# Mutating a minibinder against uroporphyrin-III C-methyltransferase

The target, uroporphyrin-III C-methyltransferase from Desulfovibrio: MDIILRRVYAHDVEPAGIRVLVDRLWPRGISKSAALWDVWLKDIAPSDNLRKWFAHDEAKWPEFKERYFAELDAAPAAVAQLQTILRQNQTVILLYAAKDTEMNNAAALRGYIEEKAREN

The starting binder, 93 residues long: MIEFEEIEVTAPLDDDDFDYYGDGPRIDAEAGVDQYEDATVARFKYNGETYLGVILLDDQVIEGDNVRMKVYLVSRELSSEEVEELIRELLSR

Predicted starting complex, target first:
Amino acid sequence: MDIILRRVYAHDVEPAGIRVLVDRLWPRGISKSAALWDVWLKDIAPSDNLRKWFAHDEAKWPEFKERYFAELDAAPAAVAQLQTILRQNQTVILLYAAKDTEMNNAAALRGYIEEKAREN
Amino acid sequence: MIEFEEIEVTAPLDDDDFDYYGDGPRIDAEAGVDQYEDATVARFKYNGETYLGVILLDDQVIEGDNVRMKVYLVSRELSSEEVEELIRELLSR
Repeated sequence: MDIILRRVYAHDVEPAGIRVLVDRLWPRGISKSAALWDVWLKDIAPSDNLRKWFAHDEAKWPEFKERYFAELDAAPAAVAQLQTILRQNQTVILLYAAKDTEMNNAAALRGYIEEKAREN
Repeated sequence: MIEFEEIEVTAPLDDDDFDYYGDGPRIDAEAGVDQYEDATVARFKYNGETYLGVILLDDQVIEGDNVRMKVYLVSRELSSEEVEELIRELLSR
């Protein structure tokens, strides 16, 4: 099973897999008819307060991940929904809007999932 | 029955800034953004006044590195029932 990170505004050829939007807010400029995701898991996204606090400030990245992981630990229903999708699909694509392709919520979420897999 | 103004705004395509919608009124960060099935609803501060802005998801277009969108401004607070009524009216146009 592969987890691919993909920005919703990427221009290259769309990879095969189940497409899961993991942002809380609808990405700007994308109509509902043009939406490329199969599932919108907005409840897996960081809280509005955490997102606003982080503000894409790379100096805050380690603390952002720590706080986001704590939010995920407290949201078992959302995590269970994602884990079901991961078990049922060979390739899962996590879609996000953020410009920073390395320090974003989807990257943190993949890290969380990989860490949970090692604990089991 | 719900009076509104239509404006066009341009915003960066990137989501690096908190919910800024264009080069006009800025979103009131403290009020937050309400996400409806067919619309994003935000509050804008402009010249010390707060406006409710409704942005239909299908009323947006990407233009290069920006998005151009229509914002339907209401100069008074609306109940959530009134917001839903306005969204339905706008969609029927």

The target site consists mostly of loops. It combines basic residues (Arg28, Lys32, Arg51, Lys52, Lys99) with hydrophobic and aromatic ones (Tyr9, Leu25, Trp26, Trp40). All structures and binding effects here are computed, not measured in experiments.

Each round mutates the baseline, the best binder so far. Mutations carry forward only when the variant is superior.

## Round 1: D38N/D58E

Binder loop residue Asp38 forms a salt bridge with target Lys32, whose backbone hydrogen-bonds to binder Asp58. What do conservative replacements do?

Prediction: The score is about level. Asn38 hydrogen-bonds to Lys32, while Glu58 keeps the backbone bond and reaches target Ser33, possibly offsetting the lost salt bridge.

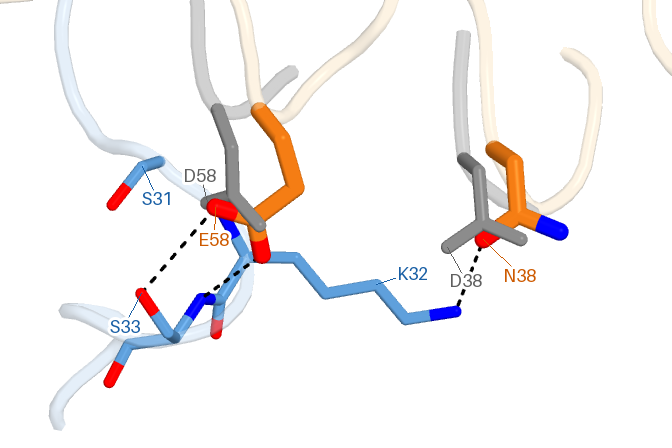
D38N/D58E beside target Ser31, Lys32 and Ser33, with old side chains gray, new ones orange and target residues blue. These views use one predicted model apiece and draw its polar contacts as dashes; only those that persist from model to model count as bonds in the text.

## Round 2: M69R

Binder strand residue Met69 has no lasting target contact. What happens with arginine there?

Prediction: Modelled binding hardly changes. Arg69 lies near target Arg28, but the like charges appear tolerated.

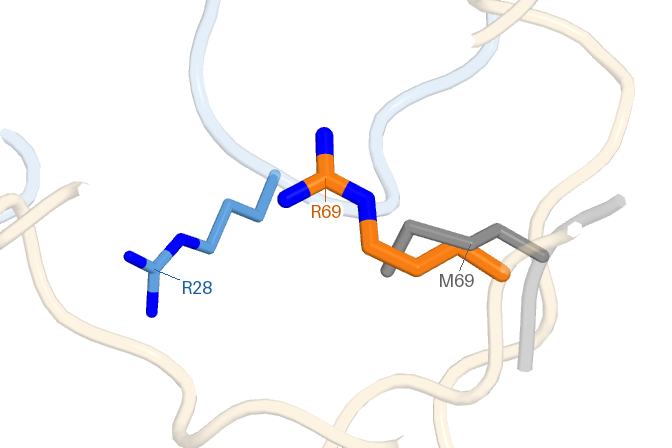
M69R beside target Arg28.

## Round 3: F18W

Binder loop residue Phe18 rests against target Arg51 and Lys52. How does a larger ring fare?

Prediction: It roughly ties with the baseline. Trp18 lies against target Arg28 instead, perhaps trading one contact surface for a comparable one.

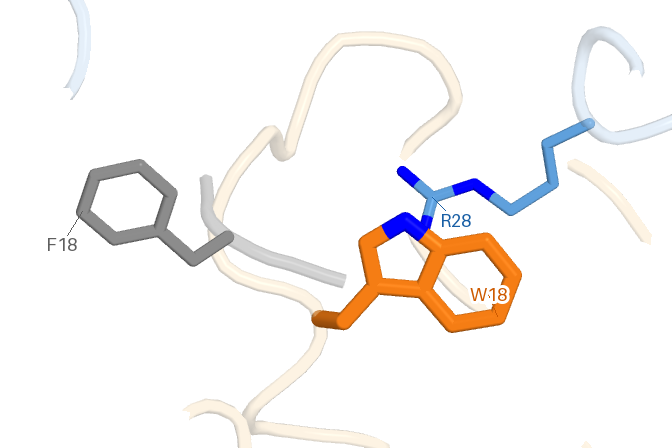
F18W beside target Arg28, with the old binder overlaid on the new pose.

## Round 4: F18I/L57I/M69Q

In the binder's loops, Phe18 touches target Arg51 and Lys52, and Leu57 touches target Trp26 and Lys32. What if both become isoleucine and noncontacting Met69 becomes glutamine?

Prediction: Predicted binding is far weaker, and the binder cannot be placed reliably. Losing the aromatic ring may contribute, but no mutation is isolated.

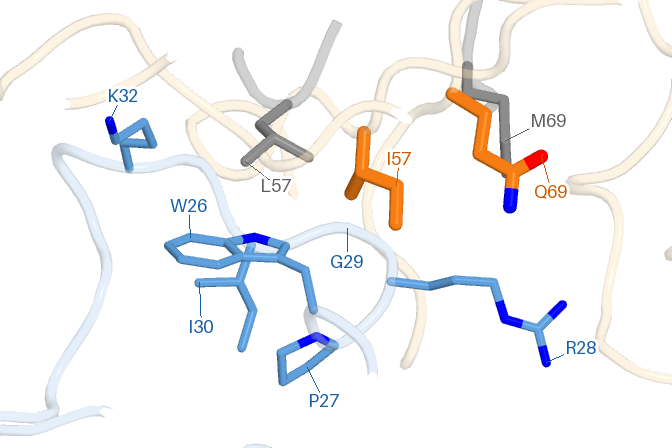
L57I/M69Q overlaid on the earlier pose, near target Trp26, Arg28 and Lys32.

## Round 5: E37K/M69H

Binder loop residue Glu37 holds target Lys32 through a salt bridge and a backbone hydrogen bond. What follows from reversing its charge while noncontacting Met69 becomes histidine?

Prediction: The variant is inferior by the score. Lys37 only grazes Lys32, and His69 makes no stable contact. Repulsion between the lysines is a plausible cause.

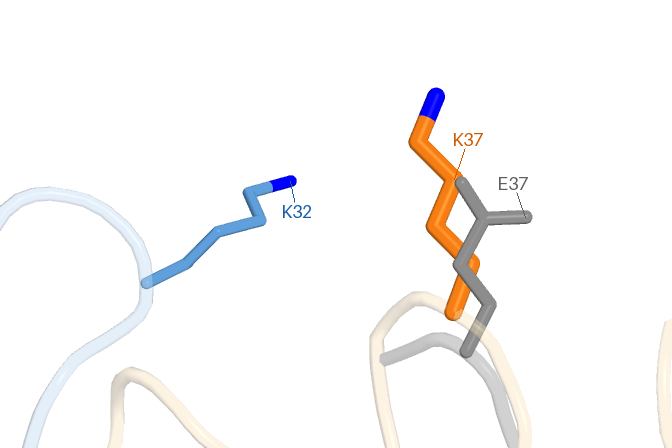
E37K beside target Lys32.

## Round 6: D58H

Binder Asp58 hydrogen-bonds to the backbone of target Lys32. How does histidine do in this loop?

Prediction: Computed binding is weaker. His58 loses that bond and merely brushes target Ser31. Since glutamate keeps it, a carboxylate probably suits this spot.

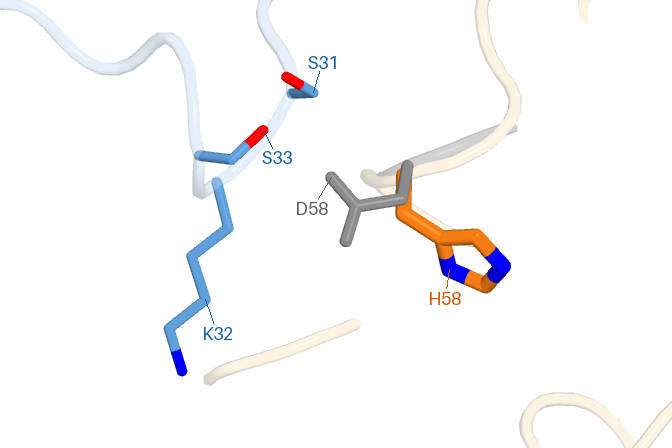
D58H beside target Ser31, Lys32 and Ser33.

## Round 7: L13S/Y21E/Q60A

Binder loop residue Leu13 touches target Tyr9. On the binder's strands, Gln60 hydrogen-bonds to the backbone of target Gly29, and Tyr21 has no regular partner. What if all three change?

Prediction: The design is inferior by the score, and its pose is uncertain. The smaller Ser13 and Ala60 may give up useful packing and hydrogen bonding, though the effects cannot be separated.

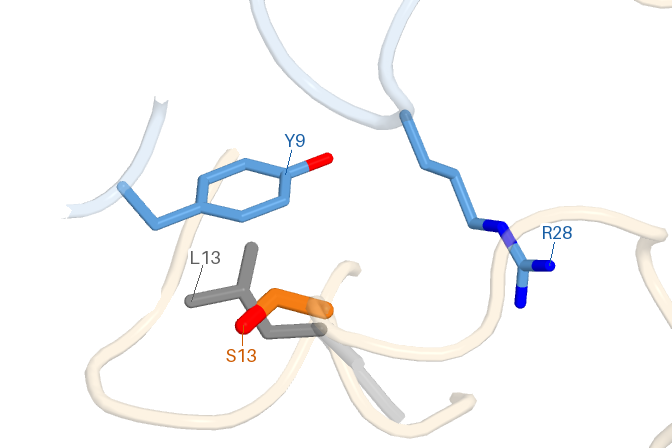
L13S beside target Tyr9 and Arg28.

## Round 8: D15E

Binder loop residue Asp15 pairs with target Arg28, touches Ala97 and sits near the like-charged Asp23. Does a longer acid matter?

Prediction: Expected binding is much the same. Glu15 holds no steady contact, but binder Leu13 now meets Arg28, which may compensate.

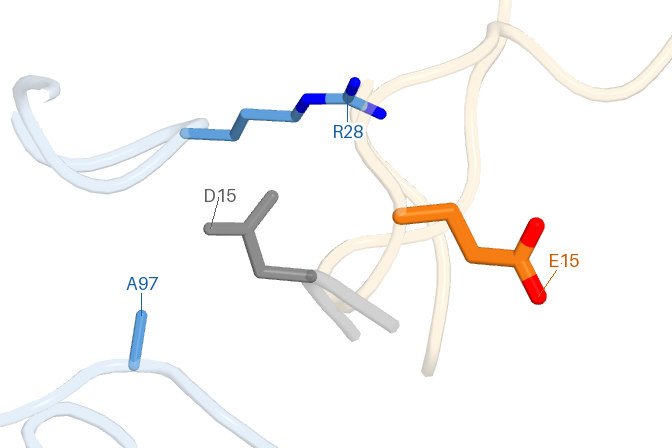
D15E beside target Arg28 and Ala97.

## Round 9: G32Y/E37V

In the binder's loops, Gly32 skims target Lys52 and Glu37 pairs with target Lys32. What do tyrosine and valine bring?

Prediction: The score barely moves. Tyr32 brushes target Asp48 and Lys52, and Val37 scarcely reaches Lys32. The salt bridge seems dispensable here, although new hydrogen bonds from binder Asp14 and Asp15 could mask its loss.

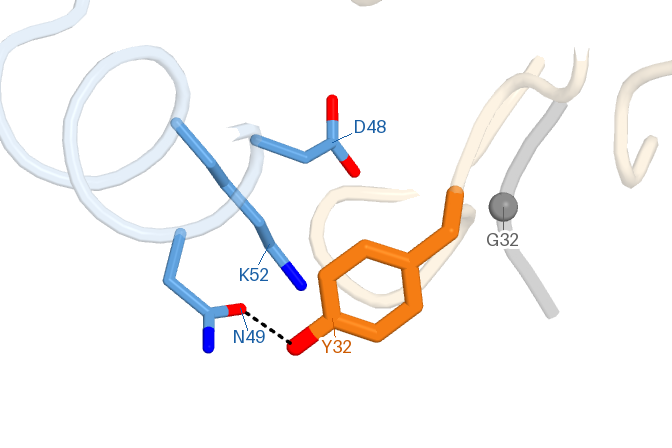
G32Y beside target Asp48, Asn49 and Lys52.

## Round 10: Q35R

Binder strand residue Gln35 lies against target Trp26 and Trp40 and hydrogen-bonds to the Trp26 backbone. How does arginine compare?

Prediction: Predicted binding is weaker, with no dependable pose. A neutral amide probably fits beside these rings better than a longer, charged side chain.

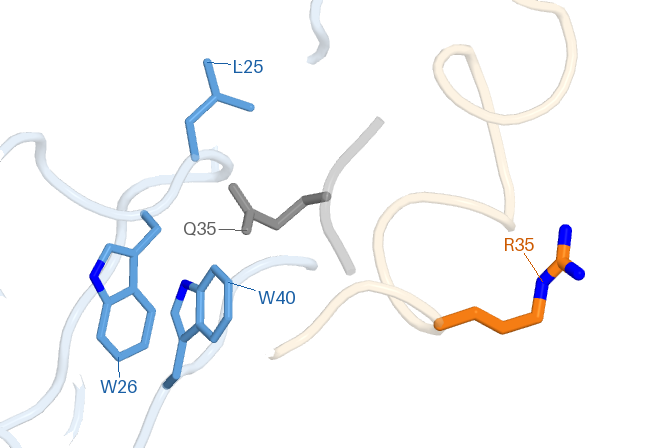
Q35R overlaid on the earlier pose, near target Leu25, Trp26 and Trp40.

## Round 11: D17F

Binder loop residue Asp17 only grazes target Arg28. What does an aromatic ring do here?

Prediction: Predicted binding is stronger, and D17F enters the baseline. Phe17 settles against target Leu25 and Arg28, likely burying nonpolar surface that aspartate cannot. Nearby, binder Asp14, Asp15 and Asp16 gain hydrogen bonds to target Lys99, His56 and Arg28, respectively.

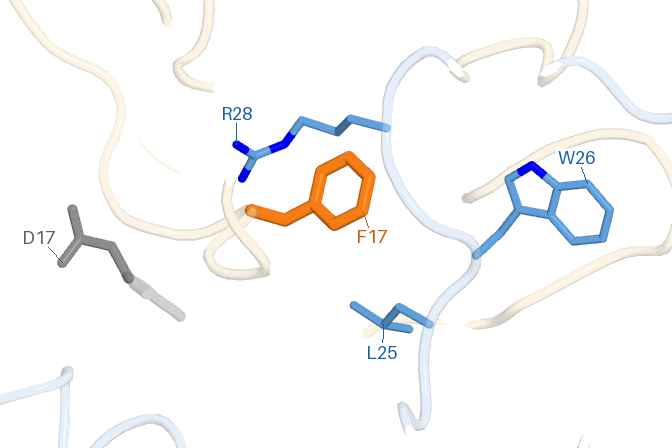
D17F beside target Leu25, Trp26 and Arg28, with the old binder overlaid on the new pose.

## Round 12: A31S/L57I

In the binder's loops, Ala31 has no lasting contact and Leu57 rests on target Trp26. What comes of a hydroxyl and a shifted branch point?

Prediction: The pair is superior by the score, and both carry forward. Binder Ser31 brushes target Lys52, while Ile57 stays on Trp26. These contacts do not explain the gain.

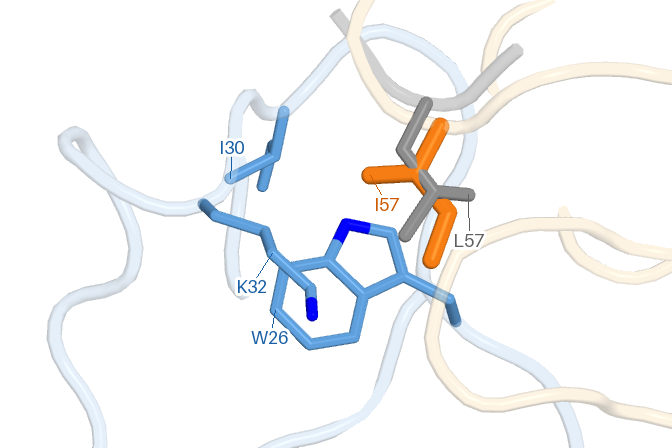
L57I beside target Trp26, Ile30 and Lys32.

## Round 13: A11K/G32E/V67I

Binder strand residues Ala11 and Val67 touch target Arg28, with Val67 also on Gly29. Binder Gly32 skims target Asp48 and Lys52. What if all three grow?

Prediction: Modelled binding is weaker. Ile67 keeps its contacts and Glu32 grazes Lys52, but Lys11 hardly meets Arg28, and binder Pro12 loses its backbone bond to that arginine. A positive charge at position 11 may be responsible, though it is not tested alone.

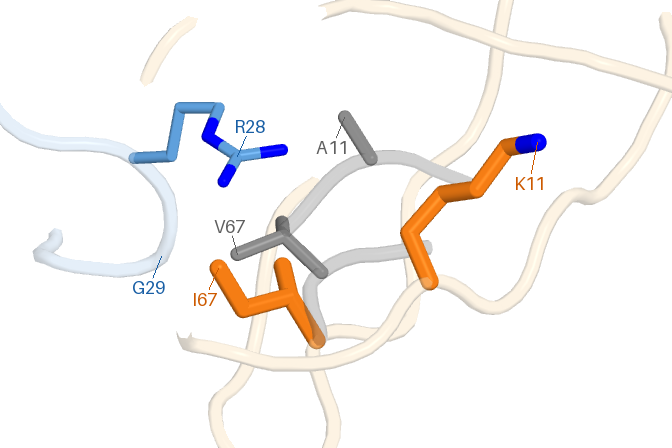
A11K/V67I beside target Arg28 and Gly29.

## Round 14: V71L

Binder strand residue Val71 has no stable target contact. Does leucine make a difference?

Prediction: The score is essentially unchanged, likely because Leu71 also stays off the interface.

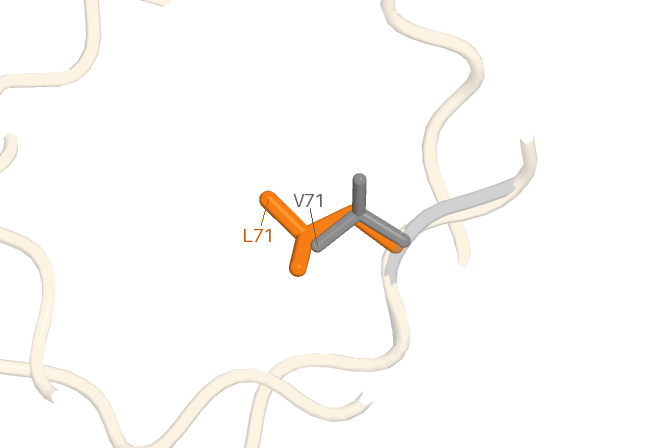
V71L, with no target residue close enough to draw.

## Round 15: A29E/D65E/E89R

The backbone of binder loop residue Ala29 hydrogen-bonds to target Lys52. Binder Asp65, in a loop, and Glu89, in a helix, lack steady contacts. How does replacing them play out?

Prediction: Computed binding stays similar. Glu29 only brushes Lys52, suggesting that the bond is expendable, and the other two remain unengaged.

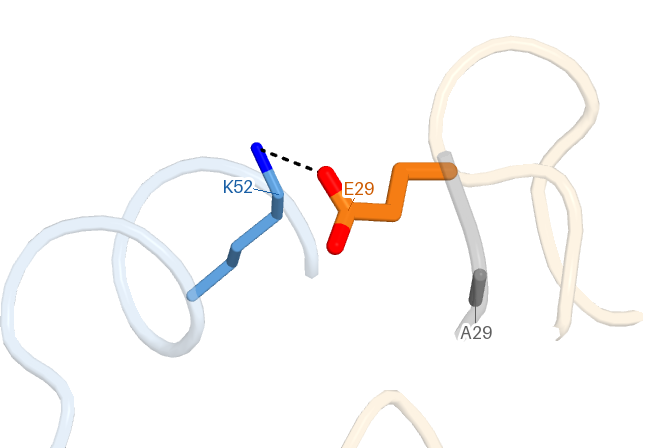
A29E beside target Lys52.

## Round 16: E5K/D19E/P25K

Binder strand residues Glu5, Asp19 and Pro25 have no lasting target contacts. What happens when they change together?

Prediction: The variant is superior by the score and becomes the baseline. Glu19 grazes target Arg28, and neither lysine engages the target. The benefit may be indirect, as Arg28 gains a salt bridge from binder Asp14 and packing from binder Tyr20.

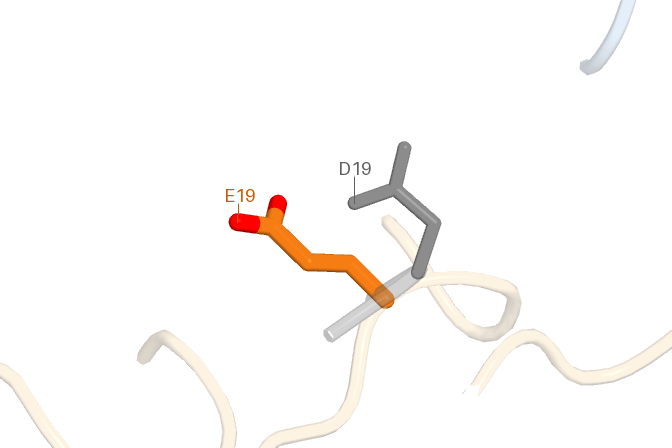
D19E, with no target residue close enough to draw.

## Round 17: D15S/E37D

Binder Asp15 now hydrogen-bonds to target His56 and, through its backbone, Arg51, while touching Ala97 and Ala98. Binder Glu37 pairs with target Lys32. What do shorter side chains do?

Prediction: Predicted binding is weaker. Ser15 only skims target Arg28, Asp37 trades its salt bridge for a backbone hydrogen bond, and binder Asp14 loses its salt bridge. Earlier rounds tolerate lost contacts at either mutated position, so the combination or the newer baseline may matter.

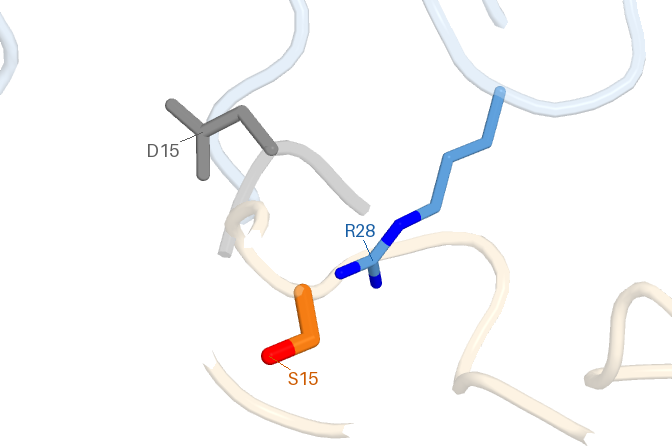
D15S beside target Arg28, with the old binder overlaid on the new pose.

## What does this target want from a binder?

The best design comes from round 16 and carries E5K/D17F/D19E/P25K/A31S/L57I. It is far superior to the start by the score, with a confidently modelled interface.

Its sequence: MIEFKEIEVTAPLDDDFFEYYGDGKRIDAESGVDQYEDATVARFKYNGETYLGVILIDDQVIEGDNVRMKVYLVSRELSSEEVEELIRELLSR

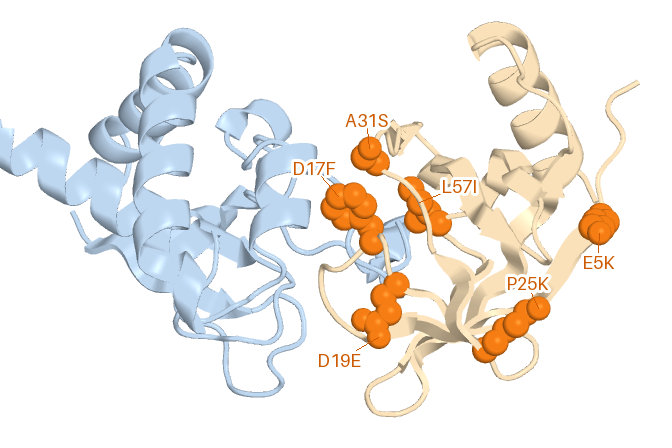
The final complex, with the target pale blue, the binder pale orange and side chains that differ from the start as orange spheres.

The predictions favor a binder that surrounds target Arg28, using backbone hydrogen bonds from Pro12 and Asp16, an acid at 14, and packing from Ala11, Tyr20 and Val67. They also favor covering target Leu25 and Trp26 with phenylalanine at binder position 17, glutamine at 35 and an aliphatic residue at 57. Only D17F is shown to help on its own.

Near target Lys32, the predictions favor an acid at binder position 58, while the acids at 37 and 38 each appear replaceable by a neutral residue. Either phenylalanine or tryptophan serves at 18. Arginine at 35 and histidine at 58 are disfavored. Combined mutations suggest, less firmly, avoiding lysine at 11 or 37 and the trimming of binder Leu13, Asp15 or Gln60.